Sequential edits to a nanobody modelled against a DUF4325 domain-containing protein from Neisseriales

The target was a DUF4325 domain-containing protein from Neisseriales, possibly one domain of it: MVTISVASKVKEAYTYENGRTVFNAINNEFEKGNDVELSFDGFTVIPSSFANGCFVVLLEKYGFDRIKQNLKIIHSTKQINQMIKSRLEFENVRINQM
The starting design was a nanobody, numbered sequentially along the chain: QVQLVESGGGLVQAGGSLRLSCAASGFTYRNGVFWWYRQAPGKEREWVAAIDINDGDTWYADSVKGRFTISRDNAKNTVYLQMNSLKPEDTAVYYCNVRAFDDDGGVDYYWGQGTQVTVSA

The two are predicted to dock like this:
Amino acid sequence: MVTISVASKVKEAYTYENGRTVFNAINNEFEKGNDVELSFDGFTVIPSSFANGCFVVLLEKYGFDRIKQNLKIIHSTKQINQMIKSRLEFENVRINQM
Amino acid sequence: QVQLVESGGGLVQAGGSLRLSCAASGFTYRNGVFWWYRQAPGKEREWVAAIDINDGDTWYADSVKGRFTISRDNAKNTVYLQMNSLKPEDTAVYYCNVRAFDDDGGVDYYWGQGTQVTVSA
């Protein structure tokens, strides 16, 4: 289990590009066979553009079950958790209906 | 408005190569991921390769790693799939797909019509 701090990778968790940076850190550990704890310490909200670059791309690559098993969100807020959950659930339905 | 058109499919003997193209017309998004999917008769559609247009990162399904290469020509707005060391198990209709991310956080999906690849023993 590897802990990744969002704040250690980006100054802001706002843009698609910020999301891609965090995605790459998570993906690098997943390819090594490591589970990831992702810490949002220092952040209170994320917009959908960040979630798109980080989590929606991860979802399509690995699938929902693997994300649930191998990625844990820590030091988070209710708003951040809801954004991640709703984005993953909504896009998972769209991916499976395609 | 966005259209994806695949080409380059055909009949090839095992061990051979093909190069697929996906021409994207009307595509103006800054962010997106292009995917190649394939679907063999009686099987579910599966992705085999992807490229992020923002940072150029690529990834592959285990079944094609080392044999397939995805690339993109930004000037032509075209994505390619180079398929080497083809096996009969690679026989499928290959589809280009893009997951496009607009600046306000929306997600749009576009599919091509597909191109048939047949690999004979």
Every structure, contact and binding effect described here was computed, and none was measured.

The first step took the starting design as the reference and made three edits in CDR3: Arg99 to Glu, Phe101 to Gln and Tyr109 to Phe. Arg99 had formed a salt bridge with target Glu60, Phe101 had lain against target Tyr16, Asn52, Val56 and Val57, and Tyr109 had hydrogen-bonded to target Glu91 and touched Arg94. The predicted effect was strongly negative, and the reference stayed as it was. The model found no reliable placement, so new contacts could not be read. One plausible factor was Glu99, which would put an acid where a base had faced target Glu60.

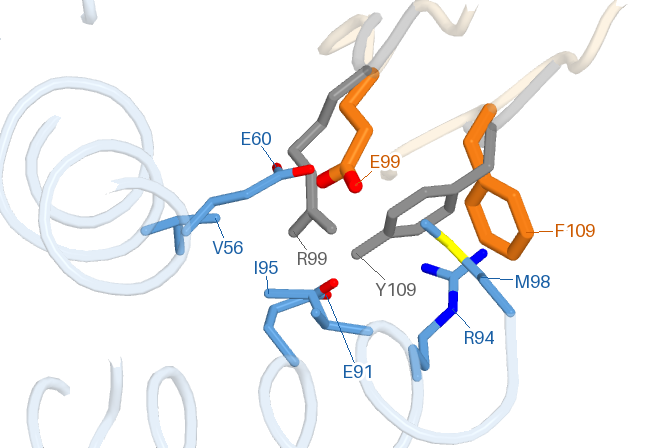
Close-up of Arg99 to Glu and Tyr109 to Phe laid onto the earlier design's pose, old side chains gray, new ones orange, and target residues including Glu60, Glu91 and Arg94 blue. Each close-up shows one of several predicted models, with close polar atoms joined by dashes; only those that persist from model to model count as bonds in the text.

The next step changed Arg99 to Pro and Phe101 to Tyr. In the reference, these were the partner of target Glu60 and the aromatic residue set against target Tyr16, Asn52, Val56 and Val57. Predicted affinity was much lower, and neither edit was kept. Again no dependable pose emerged. Proline is rigid and may have disturbed the loop, but the two edits were not separated.

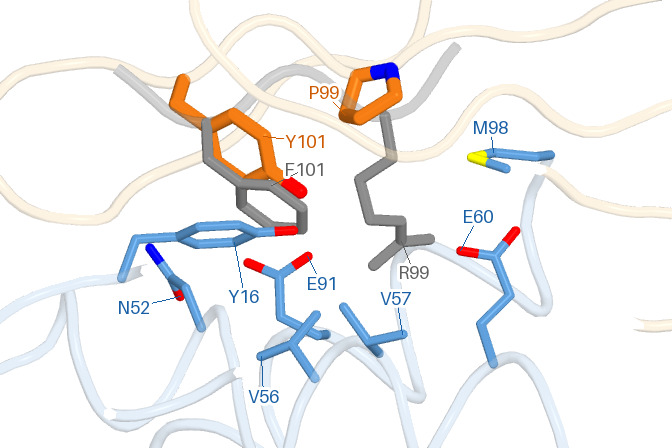
Close-up of Arg99 to Pro and Phe101 to Tyr laid onto the earlier design's pose, with target residues including Tyr16, Val56, Val57 and Glu60.

Two CDR2 acids were then edited: Asp52 to Gln and Asp55 to Leu. Both had formed salt bridges with target Arg20, and Asp52 had also hydrogen-bonded to target Tyr16. The modelled interaction became far weaker, and the reference was unchanged. The variant's position on the target was too uncertain to interpret. Both edits removed negative charge facing Arg20, which probably contributed.

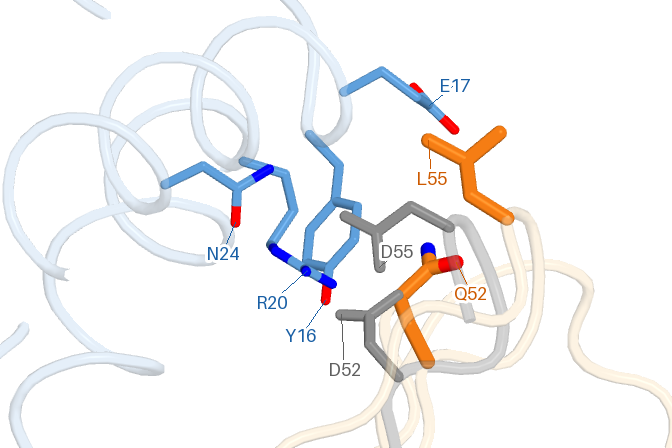
Close-up of Asp52 to Gln and Asp55 to Leu, with target residues Tyr16, Glu17, Arg20 and Asn24.

In CDR1, the following step changed Arg30 to Ser and Gly32 to Ala. Arg30 had no lasting contact with the target, and Gly32 only grazed target Tyr16. Predicted affinity fell, so the reference stood. Ser30 made no steady contact, and Ala32 lost the slight one at Tyr16. These small differences do not explain the result.

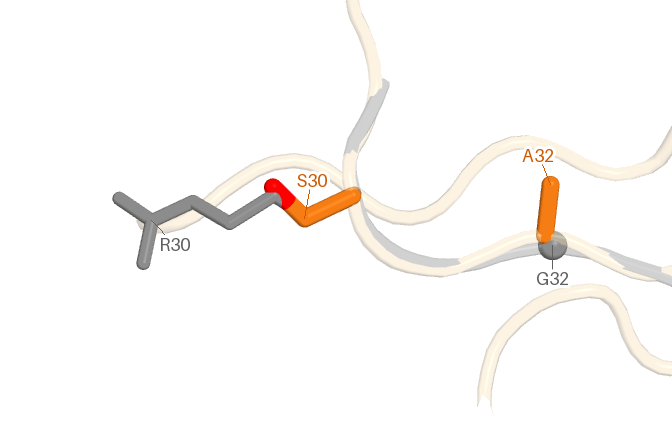
Close-up of Arg30 to Ser and Gly32 to Ala, with no target residue close enough to be drawn.

Asp52 to Glu came next, together with Gly105 to Asp in CDR3. Asp52 had bridged to target Arg20 and hydrogen-bonded to target Tyr16, while the backbone of Gly105 had hydrogen-bonded to target Asn52 and Arg87. The pair was expected to reduce affinity, and it was set aside. Glu52 still reached Tyr16 and touched Arg20, but without the salt bridge. Asp105 gained hydrogen bonds to target Ser48 and to the backbone of Ser49, and kept only the backbone bond to Asn52. Binder Asn54 lost its contacts with target Tyr16 and Glu17. The weakened charge pairing at Arg20 may have outweighed the gains.

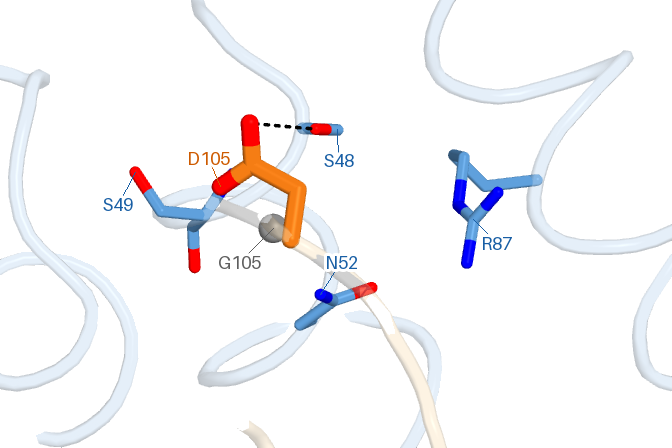
Close-up of Gly105 to Asp, with target residues Ser48, Ser49, Asn52 and Arg87.

Another step paired Trp35 to Tyr in CDR1 with Asp57 to Tyr in CDR2. Trp35 had hydrogen-bonded to target Glu60 and covered part of Glu60 and Lys61; Asp57 had formed a salt bridge with target Arg20. The predicted effect was negative, and the reference did not change. Tyr35 kept the bond to Glu60 but left Lys61. Tyr57 touched target Phe23 and Lys61 and hydrogen-bonded to Asn27, Glu31 and Lys61. Elsewhere, binder Val33 and Phe101 lost contact with target Val57, and Trp47 with Lys61. A lost charge pair at Arg20 and reduced nonpolar contact could account for this.

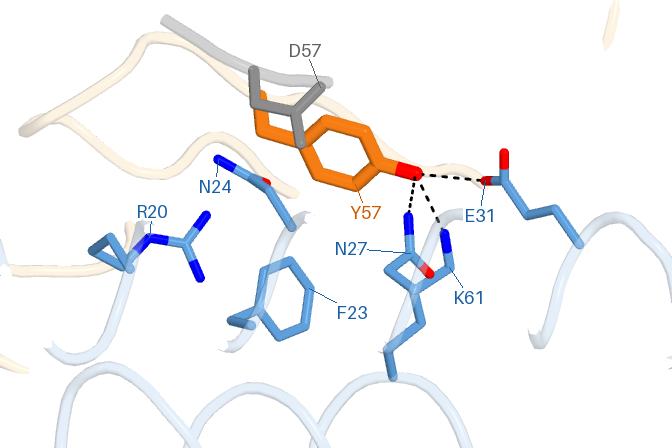
Close-up of Asp57 to Tyr, with target residues including Arg20, Phe23, Asn27, Glu31 and Lys61.

Three edits followed: Trp35 to Tyr, Asp55 to Tyr and Tyr109 to Glu. The original residues had met target Glu60 and Lys61, target Arg20, and target Glu91 and Arg94, respectively. The set was expected to reduce affinity greatly, and the reference was retained. With no trustworthy pose, its contacts remain unknown. Glu109 would have placed an acid near target Glu91, a likely source of repulsion, though the other edits may have mattered too.

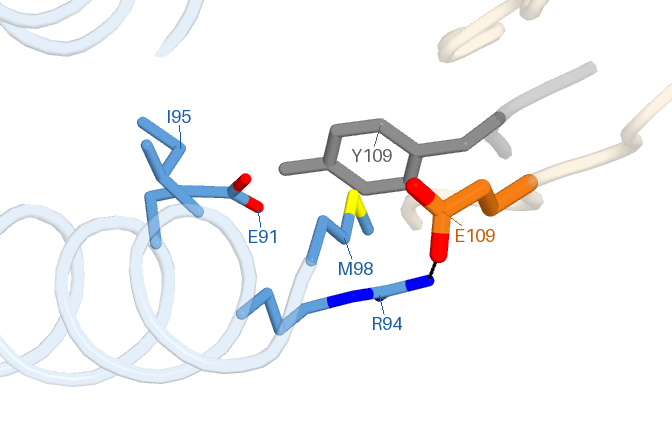
Close-up of Tyr109 to Glu, with target residues Glu91, Arg94, Ile95 and Met98.

The step after that changed Asn54 to Ser and Tyr109 to Arg. Asn54 had touched target Tyr16 and hydrogen-bonded to target Glu17, and Tyr109 had hydrogen-bonded to Glu91 and touched Arg94. Predicted affinity rose, and this design became the new reference. Ser54 kept only Tyr16. Arg109 formed a salt bridge with target Glu60, hydrogen-bonded to the backbone of Arg94 and Ile95, and rested on Ile95. Binder Trp47 also gained a hydrogen bond to the backbone of Glu60. A positive charge close to target acids is a sensible explanation, although the two edits came together.

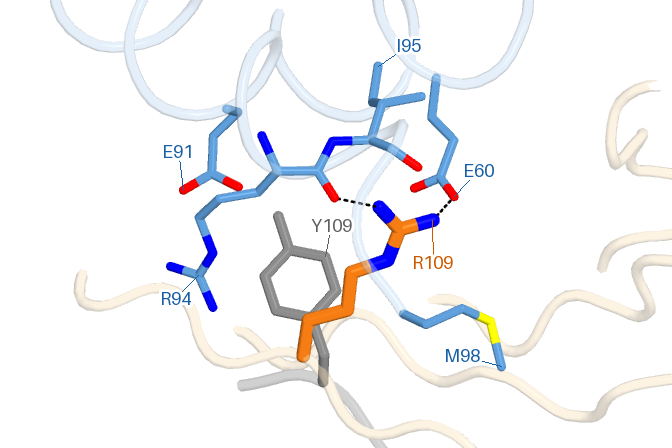
Close-up of Tyr109 to Arg, with target residues Glu60, Glu91, Arg94, Ile95 and Met98.

From that reference, Gly32 was changed to Ala and Arg109 to Tyr. Gly32 still only brushed target Tyr16, and Arg109 held the contacts just described. The modelled interaction got weaker, leaving the reference in place. Ala32 behaved much like Gly32. Tyr109 hydrogen-bonded to target Glu91 and touched Arg94, Ile95 and Met98, but the salt bridge to Glu60 was gone, as were Trp47's bond to the Glu60 backbone and binder Arg45's contact with Met98. The lost charge pairing probably mattered, though Ala32 was not tested apart from it.

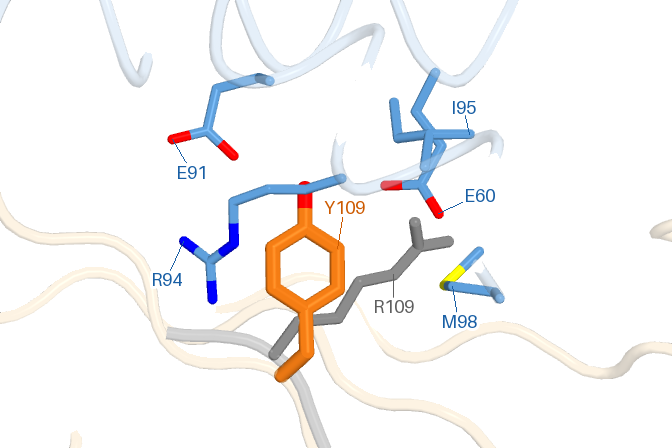
Close-up of Arg109 to Tyr, with target residues Glu60, Glu91, Arg94, Ile95 and Met98.

CDR1 next received Asn31 to Met, Gly32 to Tyr and Trp35 to Leu. Asn31 had rested on target Tyr16, Gly32 lay at its edge, and Trp35 had hydrogen-bonded to target Glu60 while covering Lys61. Predicted affinity fell sharply, and the edits were dropped. The model did not settle on a credible arrangement. Replacing the broad aromatic Trp35 with a smaller side chain may have cost contact, but the share of each edit is unknown.

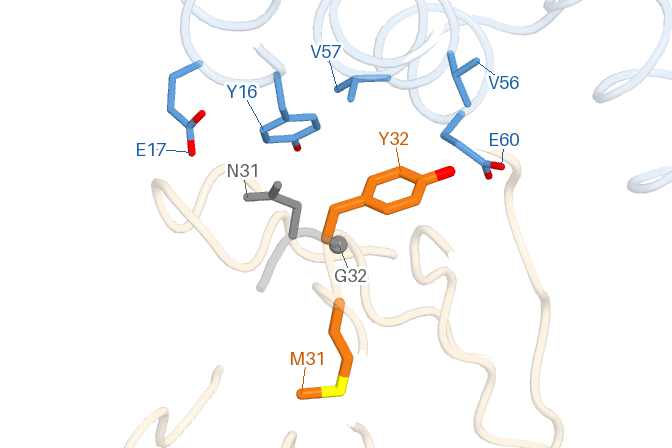
Close-up of Asn31 to Met and Gly32 to Tyr, with target residues Tyr16, Glu17, Val56, Val57 and Glu60.

Three CDR3 edits came next: Asn97 to Thr, Asp102 to Glu and Val107 to Leu. Asn97 and Asp102 had made only marginal contact with target Glu60 and Ser49, while Val107 had touched target Glu91 and hydrogen-bonded through its backbone to Arg94. The predicted effect was positive, and the reference moved to this design. Thr97 and Glu102 had no steady contacts, and Leu107 shifted to target Arg87 and Phe90. Arg109 added a salt bridge with Glu91 but lost its bonds to the backbone of Arg94 and Ile95, and Arg99 lost its salt bridge with Glu60. Leu107's larger nonpolar surface may have helped, but no edit was isolated.

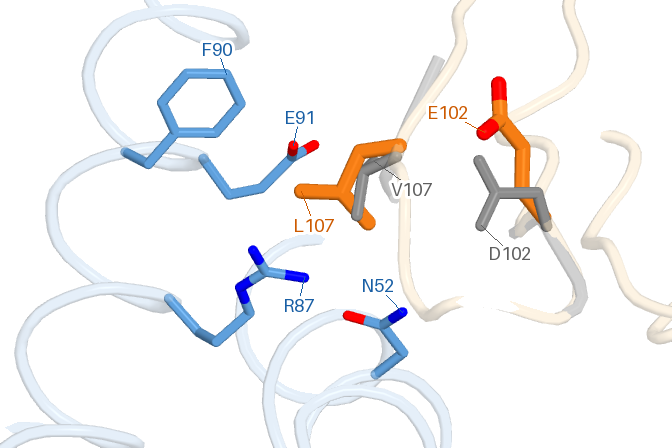
Close-up of Val107 to Leu and Asp102 to Glu, with target residues Asn52, Arg87, Phe90 and Glu91.

The updated reference was then given Ser54 to Asp and Arg109 to Asp. Ser54 had touched target Tyr16, and Arg109 had bridged target Glu60 and Glu91. Predicted affinity was far lower, and the reference remained. No pose could be relied on. Asp109 would have set a negative charge near two target acids, so repulsion is a reasonable inference.

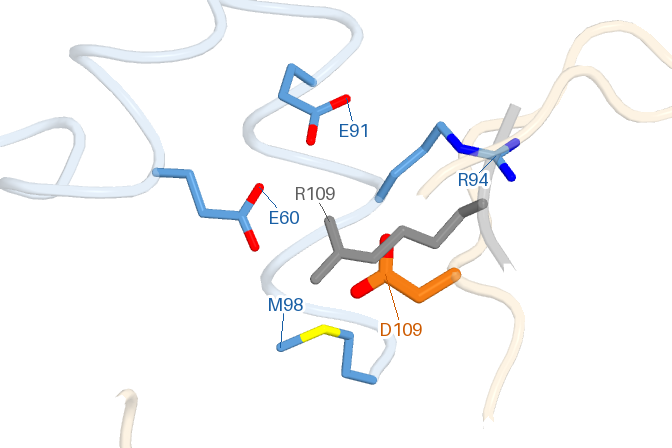
Close-up of Arg109 to Asp laid onto the earlier design's pose, with target residues Glu60, Glu91, Arg94 and Met98.

Trp59 to Tyr in CDR2 and Asp104 to His in CDR3 made up the next step. Trp59 had spread over target Arg20, Phe23, Val57 and Lys61, whereas Asp104 was only marginally near Ser48 and Ser49. The modelled interaction was greatly weakened, and neither edit was carried forward. The model could not place the variant with confidence. Tyrosine's smaller aromatic surface may have covered less of the target, though His104 cannot be excluded as a cause.

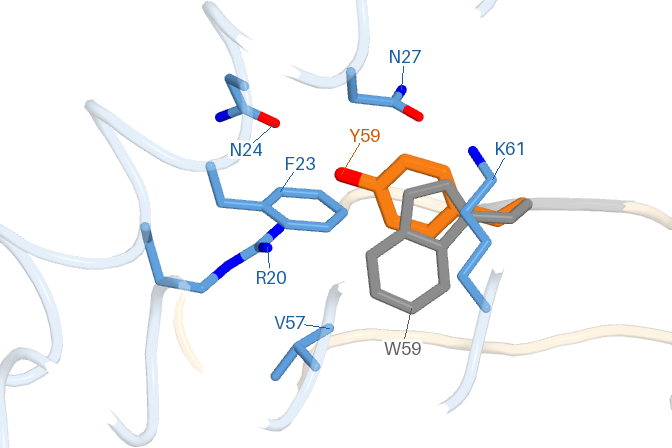
Close-up of Trp59 to Tyr laid onto the earlier design's pose, with target residues including Arg20, Phe23, Val57 and Lys61.

CDR3 was edited again, with Arg99 to Thr and Leu107 to Ile. Arg99 had formed a salt bridge with target Glu91 but sat near the like-charged Arg94, and Leu107 had touched target Arg87 and Phe90. The pair was expected to enhance affinity, and it became the reference. Thr99 hydrogen-bonded to target Glu60. Ile107 touched Asn52, Val56 and Glu91, and its backbone bonded to Arg94. Arg109 regained contact with Ile95 but came near Arg94, and binder Tyr37 lost its contacts with Glu60 and Met98. Ile107's nonpolar contact with Val56 may have contributed.

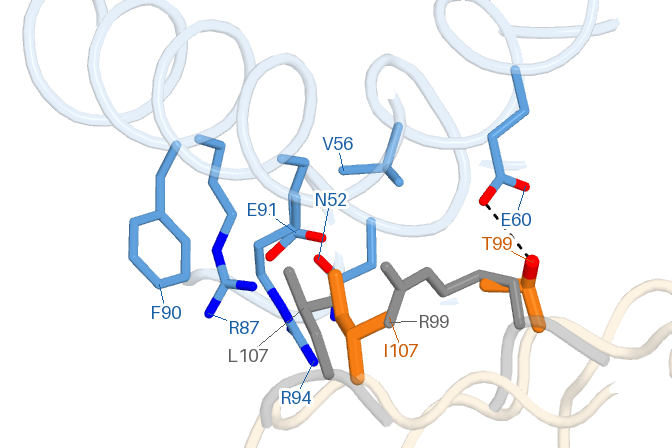
Close-up of Leu107 to Ile and Arg99 to Thr, with target residues including Asn52, Val56, Glu60, Glu91 and Arg94.

Against this reference, Phe101 was changed to Asn and Ile107 to Arg. Phe101 had covered target Tyr16, Asn52, Val56 and Val57, and Ile107 had the contacts just given. The predicted effect was strongly negative, and the reference held. Asn101 touched only Tyr16. Arg107 formed salt bridges with target Glu60 and Glu91, yet lost Val56 and the backbone bond to Arg94. Thr99 lost Glu60, and binder Val33 lost Val57. Polar side chains probably served this nonpolar patch poorly, despite the added salt bridges.

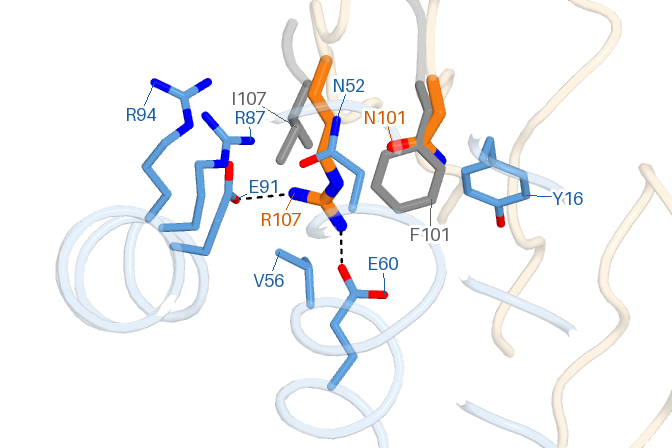
Close-up of Ile107 to Arg and Phe101 to Asn, with target residues including Tyr16, Asn52, Val56, Glu60 and Glu91.

A further step combined Trp35 to Val, Ser54 to Ile and Thr99 to Ile. Trp35 had covered target Glu60 and Lys61, Ser54 had touched Tyr16, and Thr99 had hydrogen-bonded to Glu60. Predicted affinity dropped by a large margin, and the edits were not adopted. Val35 scarcely met Glu60, Ile54 had no steady contact, and Ile99 touched Glu60 without the hydrogen bond. Binder Trp47 lost its bond to the Lys61 backbone, and Asp103 its backbone bond to Ser49. New bonds from Tyr37 to Glu60 and from Arg45 to the Ile95 backbone did not compensate. The smaller side chain at 35 likely contributed.

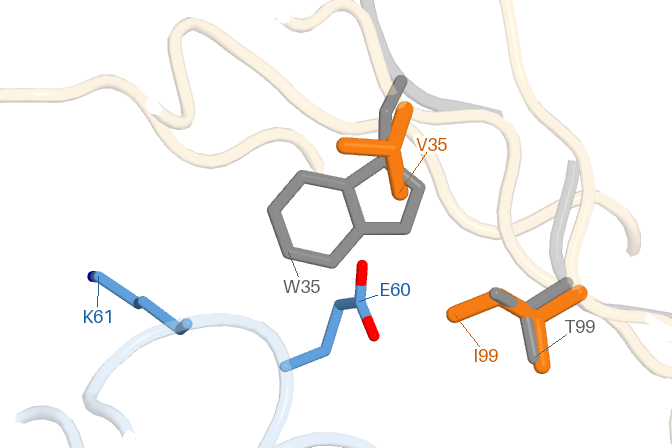
Close-up of Trp35 to Val and Thr99 to Ile, with target residues Glu60 and Lys61.

No later step was made. The best design overall was the one that introduced Thr99 and Ile107, and its predicted affinity was far higher than that of the starting design: QVQLVESGGGLVQAGGSLRLSCAASGFTYRNGVFWWYRQAPGKEREWVAAIDISDGDTWYADSVKGRFTISRDNAKNTVYLQMNSLKPEDTAVYYCTVTAFEDDGGIDRYWGQGTQVTVSA

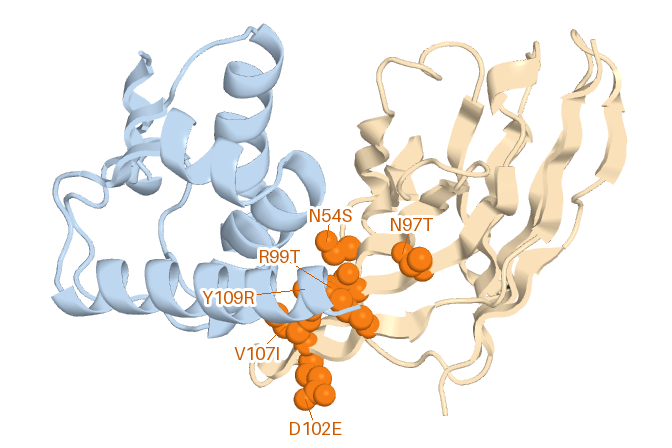
The whole final complex, with the target pale blue, the binder pale orange and the side chains that differ from the start shown as orange spheres.

Taken together, the predictions favored acids at binder positions 52, 55 and 57, facing target Arg20; every step that altered one of them lost ground, even when Asp52 became Glu. They favored large aromatics at 35 and 59, over target Glu60, Lys61, Phe23 and Val57, and Phe at 101, against Tyr16, Val56 and Val57. Position 107 suited a nonpolar aliphatic side chain, with Ile in the best design and Arg in a losing pair. Position 109 favored Arg near target Glu60 and Glu91; acids there appeared only in strongly losing sets. Thr at 99 and Ser at 54 belonged to the best design, but their own contributions were never isolated. Gly32 and Gly105 were best left alone, although each was edited only alongside other residues. The predictions advise against acids beside Glu60 and Glu91, loss of negative charge at Arg20, and polar replacements in the nonpolar patch around Val56.